# Editing a minibinder against YiiM

The target was YiiM, a MOSC domain-containing protein from Armatimonas, and the sequence used may represent one domain of it. The binding site spanned a strand, helical segments and neighbouring loops, mixing charged and nonpolar side chains.

Target sequence: MIRTIHVAATSWAPMESVTSARLLKDSGIAGDRETENITLIEAEVVDTEGFAPGESRRNITVTGVALNPLVGKRFRVGGVLCEGTELCQPCAKLEAHTQRPGLARRLVNQAGIRARVLEEGEIHVGDTITEETGE

Starting minibinder, 83 residues: SDEDENARVQRFIDREGYRLSRLNQAAVRSGNRRYNEEMKELGEEFLHTEVAFLRDPSLRNEARREVRRIMRAARRVRRRYVR

The predicted pose of the binder on its target:
Amino acid sequence: MIRTIHVAATSWAPMESVTSARLLKDSGIAGDRETENITLIEAEVVDTEGFAPGESRRNITVTGVALNPLVGKRFRVGGVLCEGTELCQPCAKLEAHTQRPGLARRLVNQAGIRARVLEEGEIHVGDTITEETGE
Amino acid sequence: SDEDENARVQRFIDREGYRLSRLNQAAVRSGNRRYNEEMKELGEEFLHTEVAFLRDPSLRNEARREVRRIMRAARRVRRRYVR
């Protein structure tokens, strides 16, 4: 389930919360600085690390789904078909500039995933995340 | 200047970090648990090194040396598990 959606118009801008967003085929999320993919992270990671809203700099924070197994697989974000492409790695700059010793070390391979958008569509907070099965 | 040297070291760290991230992803995709764990440990060492440099740029020579060591180790790990 989507808990939050965040976008940043530029790499330096704070992430801004939205309740709905358009996913763009072969690009990312409308209004975001990333133009080749979307990013997702588990809310459990955000909560454990005490990230403020948008501090993870991931677009979509989700509950109740493990994201790493979706790398290389198709899944739906709400009604929108996506495919997981790679793991995100933690940002050393976030740890260096905050009082979170060990943050980067704890989050290696646990900092979310990137996905490409296969079909255009709109998503909303509260939408489900479902692995696409051929059947 | 020190600022110029720090910037060069940061660009080096950024470049090698991208390469290591790709190696880590390959290890994860392999499904080989030991390969994944060995590469993950190197990722942890790399990020620790980068954090230390970001907090204290006077450590730039140590950071450069440690990153080189980590990258050599990562290539050895890959050779052990990928034919």

Binding was never measured; all structures and outcomes here were computed predictions.

In the starting model, binder helix 1 lay against target T85, E86 and L87 and also reached K93 and N109. Helix 2 covered target residues between P90 and V108. Each mutant was made from the best design so far, called the parent sequence, and compared with it.

## V to H at position 51 and L to Q at position 54

On binder helix 2, V51 rested against target A92, E95 and A96, and L54 against A92, K93 and A96. The predicted verdict on changing them to H and Q was reduced binding, and the parent sequence was retained.

The mutant could not be placed reliably on the target. Polar side chains probably suited this alanine-rich surface poorly, although neither edit was tested alone.

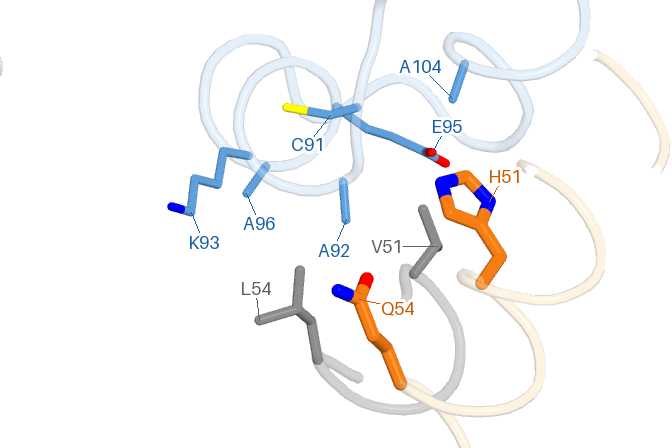
V to H at position 51 and L to Q at position 54 near target A92, K93, E95 and A96, with old side chains gray, new ones orange and target residues blue. The close-ups each come from a single predicted structure, whose polar contacts are dashed; the discussion ignores those that don't recur across predictions.

## H to E at position 48

Binder H48, on helix 2, had no consistent contact with the target. On the matter of replacing it with E, predicted binding improved, and this mutant became the parent sequence.

E48 lay against target R105 and formed a salt bridge with it. Binder E44 already paired with that arginine, so the added negative charge probably reinforced the attraction.

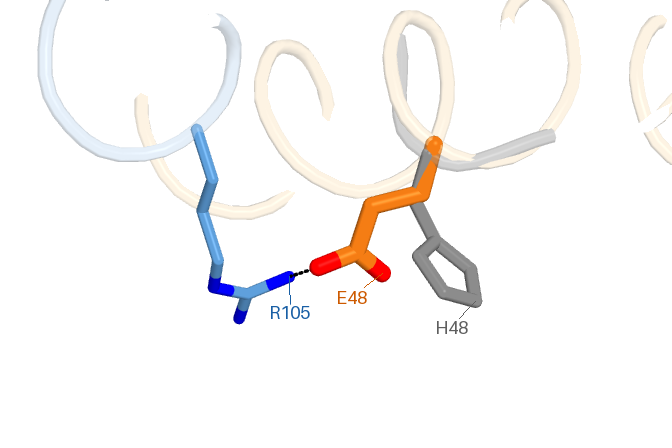
H to E at position 48, beside target R105.

## N to V at position 24

Binder N24, on helix 1, had hydrogen-bonded to target N109 at the start, but only grazed Q89 and N109 in the parent sequence. The edit to V was expected to weaken binding greatly and was dropped.

No dependable bound arrangement emerged. Valine's side chain cannot form hydrogen bonds, which may have mattered, but such light contacts did not explain so large a loss.

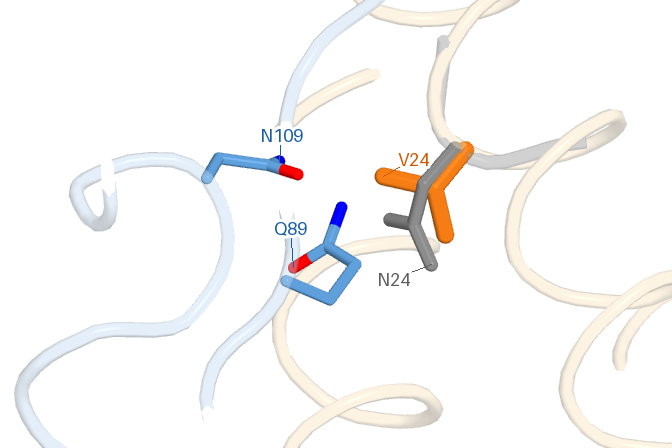
N to V at position 24, overlaid on the parent's pose near target Q89 and N109.

## R to S at position 55

Binder R55, on helix 2, hydrogen-bonded to the backbone of target E95 and leaned on A96. After the edit to S, the binder was predicted to hold the target far more loosely than the parent sequence did, so R55 stayed.

The mutant's position was uncertain. Serine was probably too short to reach either partner.

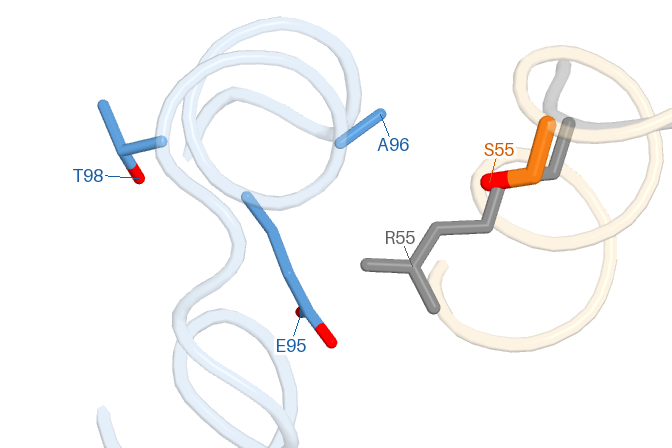
R to S at position 55, near target E95, A96 and T98.

## E to K at position 48

Binder E48 formed a salt bridge with target R105, and the edit to K reversed its charge. The computed verdict was sharply reduced binding, and E48 was kept.

No trustworthy contacts could be assigned to the mutant. Repulsion between lysine and target R105 was the likely cause, consistent with the earlier gain from glutamate.

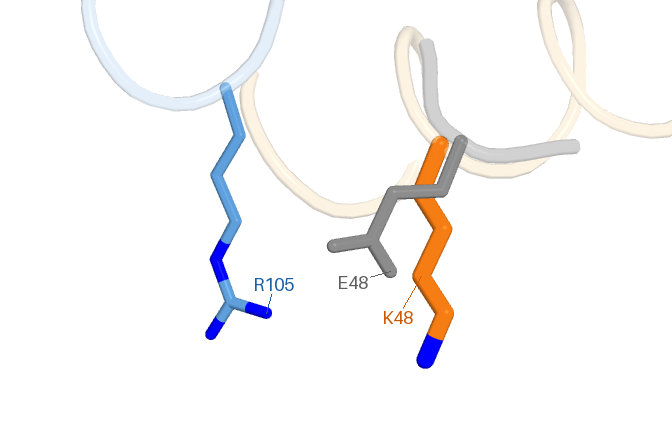
E to K at position 48, beside target R105.

## R to F at position 55

This edit put an aromatic ring in place of binder R55, which touched target A96 and the backbone of E95. Predicted binding suffered, and the parent sequence stood.

The complex was not modelled with confidence. Phenylalanine could not supply arginine's hydrogen bond, though its bulk may explain why the loss was milder than with serine.

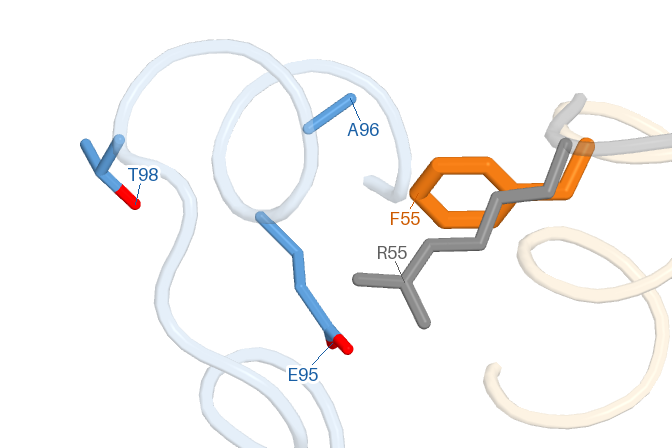
R to F at position 55, near target E95, A96 and T98.

## R to E at position 55

Here an acidic residue replaced binder R55, the hydrogen-bond donor to the backbone of target E95. The edit was expected to weaken binding and was not carried forward.

The new contacts remained unresolved. Glutamate could not donate that bond and may have been repelled by E95. Like serine and phenylalanine, it lacked arginine's combination of reach and donor groups.

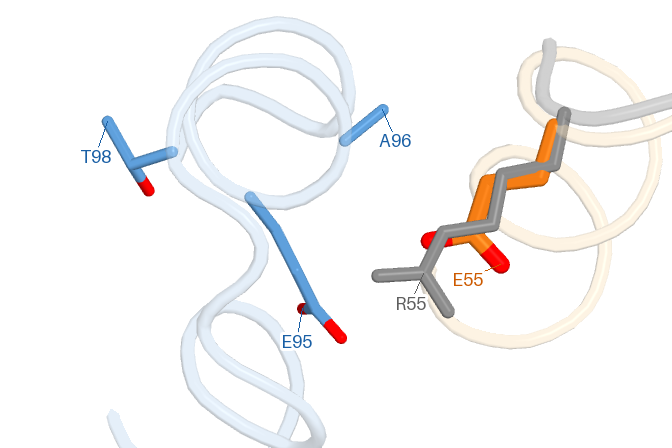
R to E at position 55, with target E95, A96 and T98.

## E to M at position 50

Binder E50, on helix 2, sat against target A92. After the edit to M, the modelled binder held on far more loosely than the parent sequence, which was retained.

The mutant had no well-defined placement, and contact with A92 alone did not explain the loss. One possibility was that glutamate's charge suited the nearby target K93, although no salt bridge joined them.

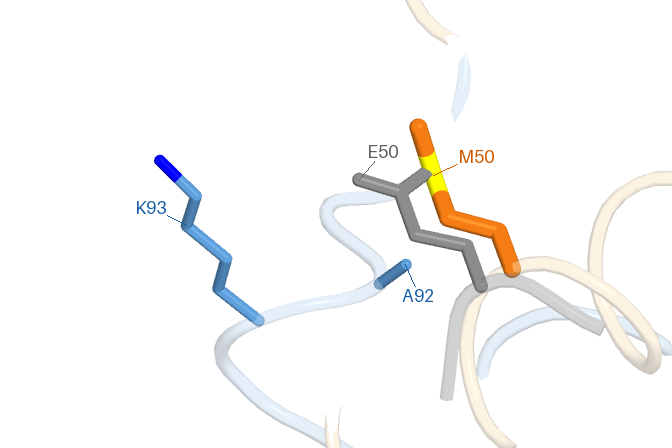
E to M at position 50, near target A92 and K93.

## E to L at position 50 and R to W at position 55

This mutant put hydrophobic residues in place of binder E50, which touched target A92, and R55, which touched E95 and A96. The predicted verdict was greatly reduced binding, and both edits were discarded.

No reliable complex was obtained. Other replacements at each position had already fared poorly, so either edit or both could have been responsible.

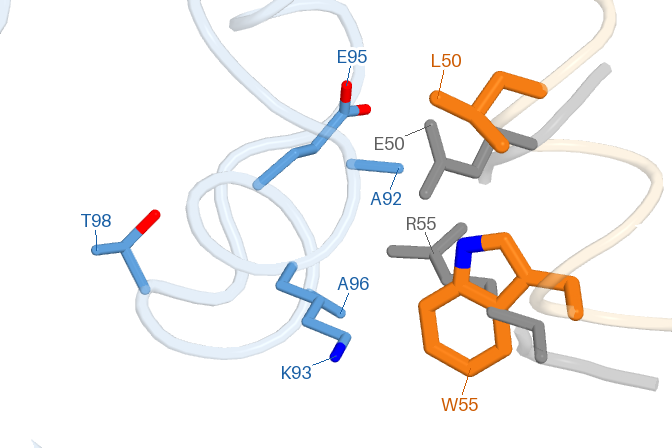
E to L at position 50 and R to W at position 55, near target A92, K93, E95 and A96.

## E to R at position 50

The edit to R reversed the charge of binder E50, beside target A92. Computed binding suffered badly, and E50 remained.

Where the arginine would lie was unclear. Both neutral methionine and positive arginine had now produced large losses, suggesting that the negative charge mattered, whether to the target or to the binder's own fold.

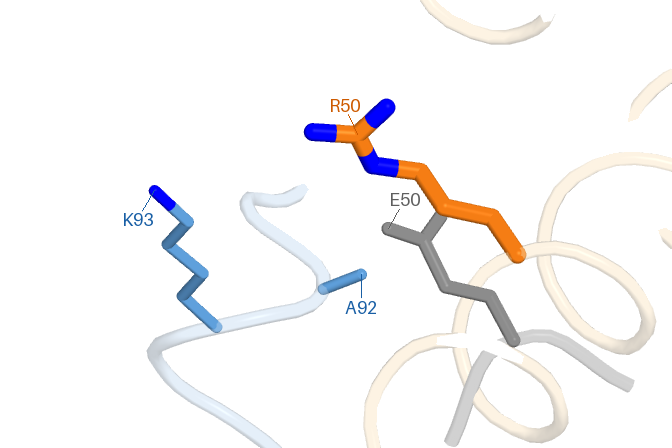
E to R at position 50, with target A92 and K93.

## V to Y at position 28

Binder V28, on helix 1, touched target L87. The edit to Y was expected to improve binding greatly, and the mutant, carrying Y28 and E48, became the parent sequence.

Y28 kept the contact with target L87, extended to V71 and hydrogen-bonded to the backbone of N68. The ring's broader nonpolar contact and the new bond apparently outweighed the loss of a hydrogen bond from binder Q25 to the backbone of target T85.

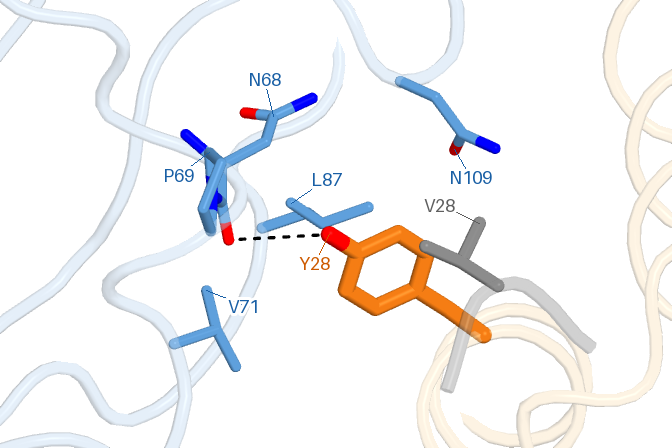
V to Y at position 28, among target N68, P69, V71 and L87.

## V to A at position 51

Binder V51 nestled against target A92, E95 and A96. After the edit to A, the binder was predicted to hold on much more loosely than the parent sequence did, so V51 was kept.

The mutant could not be positioned with any certainty. Because the target's alanines protruded so little, shortening the binder side chain probably left a gap between the helices.

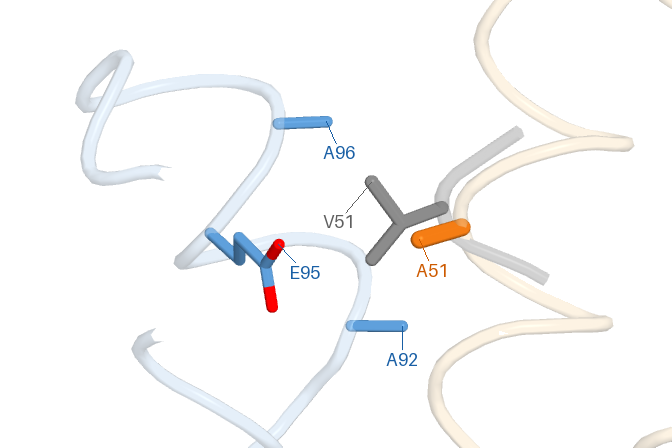
V to A at position 51, facing target A92, E95 and A96.

## Q to F at position 25

Binder Q25, on helix 1, lay along target E86 and hydrogen-bonded to the backbone of L87. The modelled verdict on the edit to F was much weaker binding, and the parent sequence stood.

F25 touched target V71, E86 and L87, but the backbone bond was gone, as was the bond from binder Y28 to target N68. The new ring may have crowded the tyrosine, and its packing seemingly did not repay the lost hydrogen bonds.

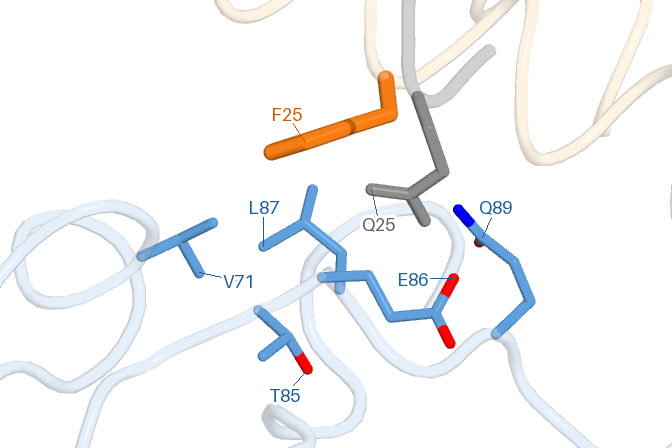
Q to F at position 25, near target V71, E86 and L87.

## N to E at position 36 and G to L at position 43

On binder helix 2, N36 only brushed target N109, and G43 scarcely reached V108. With these changed to E and L, predicted binding improved greatly, and both edits entered the parent sequence.

E36 made no lasting target contact, whereas L43 settled against target Q89 and V108. Leucine may have filled empty space and steadied the helix, since glycine favors helices poorly. Neither edit was tested alone, however, so the gain belonged to the pair.

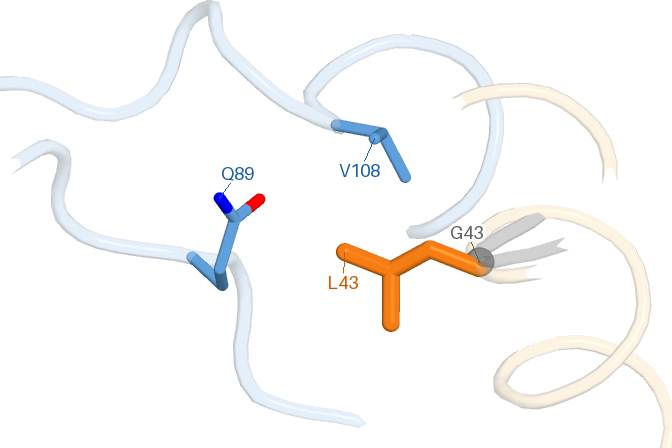
G to L at position 43, beside target Q89 and V108.

## L to Y at position 54 and R to P at position 55

In the parent sequence, binder L54 touched target A92, K93 and A96, while R55 now only rested on A96. Changing them to Y and P was expected to weaken binding severely, and neither edit was kept.

The bound arrangement was uncertain. Proline may have distorted helix 2, and tyrosine may have been too bulky, but their effects could not be separated.

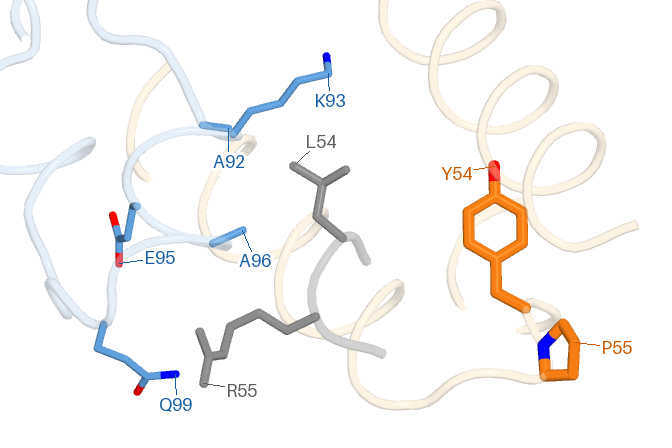
L to Y at position 54 and R to P at position 55, overlaid on the parent's pose near target A92, K93, E95 and A96.

## L to F at position 54

Binder L54 fitted against target A92, K93 and A96. After the edit to F, the modelled binder held on more loosely than the parent sequence, so L54 stayed.

F54 still touched target K93 and A96 but lost A92. A flat ring probably followed this surface less closely than branched leucine did.

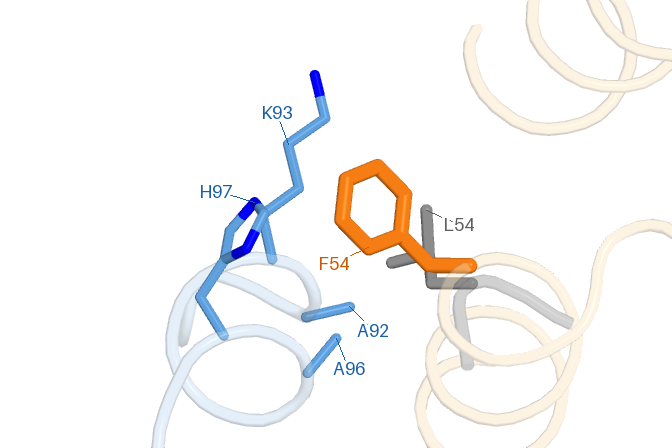
L to F at position 54, near target A92, K93, A96 and H97.

## The final design and what the target wants

The best design carried V to Y at position 28, N to E at position 36, G to L at position 43 and H to E at position 48. It was predicted to bind far better than the starting design, and its interface was modelled with confidence.

Final sequence: SDEDENARVQRFIDREGYRLSRLNQAAYRSGNRRYEEEMKELLEEFLETEVAFLRDPSLRNEARREVRRIMRAARRVRRRYVR

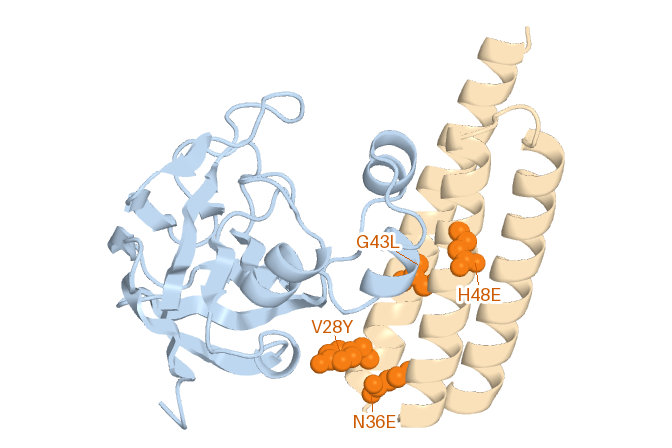
The final complex, with the target pale blue, the binder pale orange and side chains that differ from the start as orange spheres.

On binder helix 1, the predictions favored packing combined with polar bonds. Y28 covered target V71 and L87 while bonding to the backbone of N68. The amides of binder N24 and Q25 bonded to target N109 and the L87 backbone, respectively, and positively charged binder R22 paired with target E86.

On helix 2, they favored aliphatic side chains: binder L43 against target Q89 and V108, L47 against P90 and A104, and V51 and L54 over A92 and A96. Charged binder residues bordered this strip, with E44 and E48 pairing with target R105, K40 lying on V108, E50 on A92 and R55 on A96.

The predictions argued against a positive charge at binder position 48, replacing E50 or R55, and exchanging the amides at 24 and 25 for nonpolar groups. Over the target's alanines they favored a close match in size, with valine preferred to alanine at binder position 51 and leucine to phenylalanine at 54.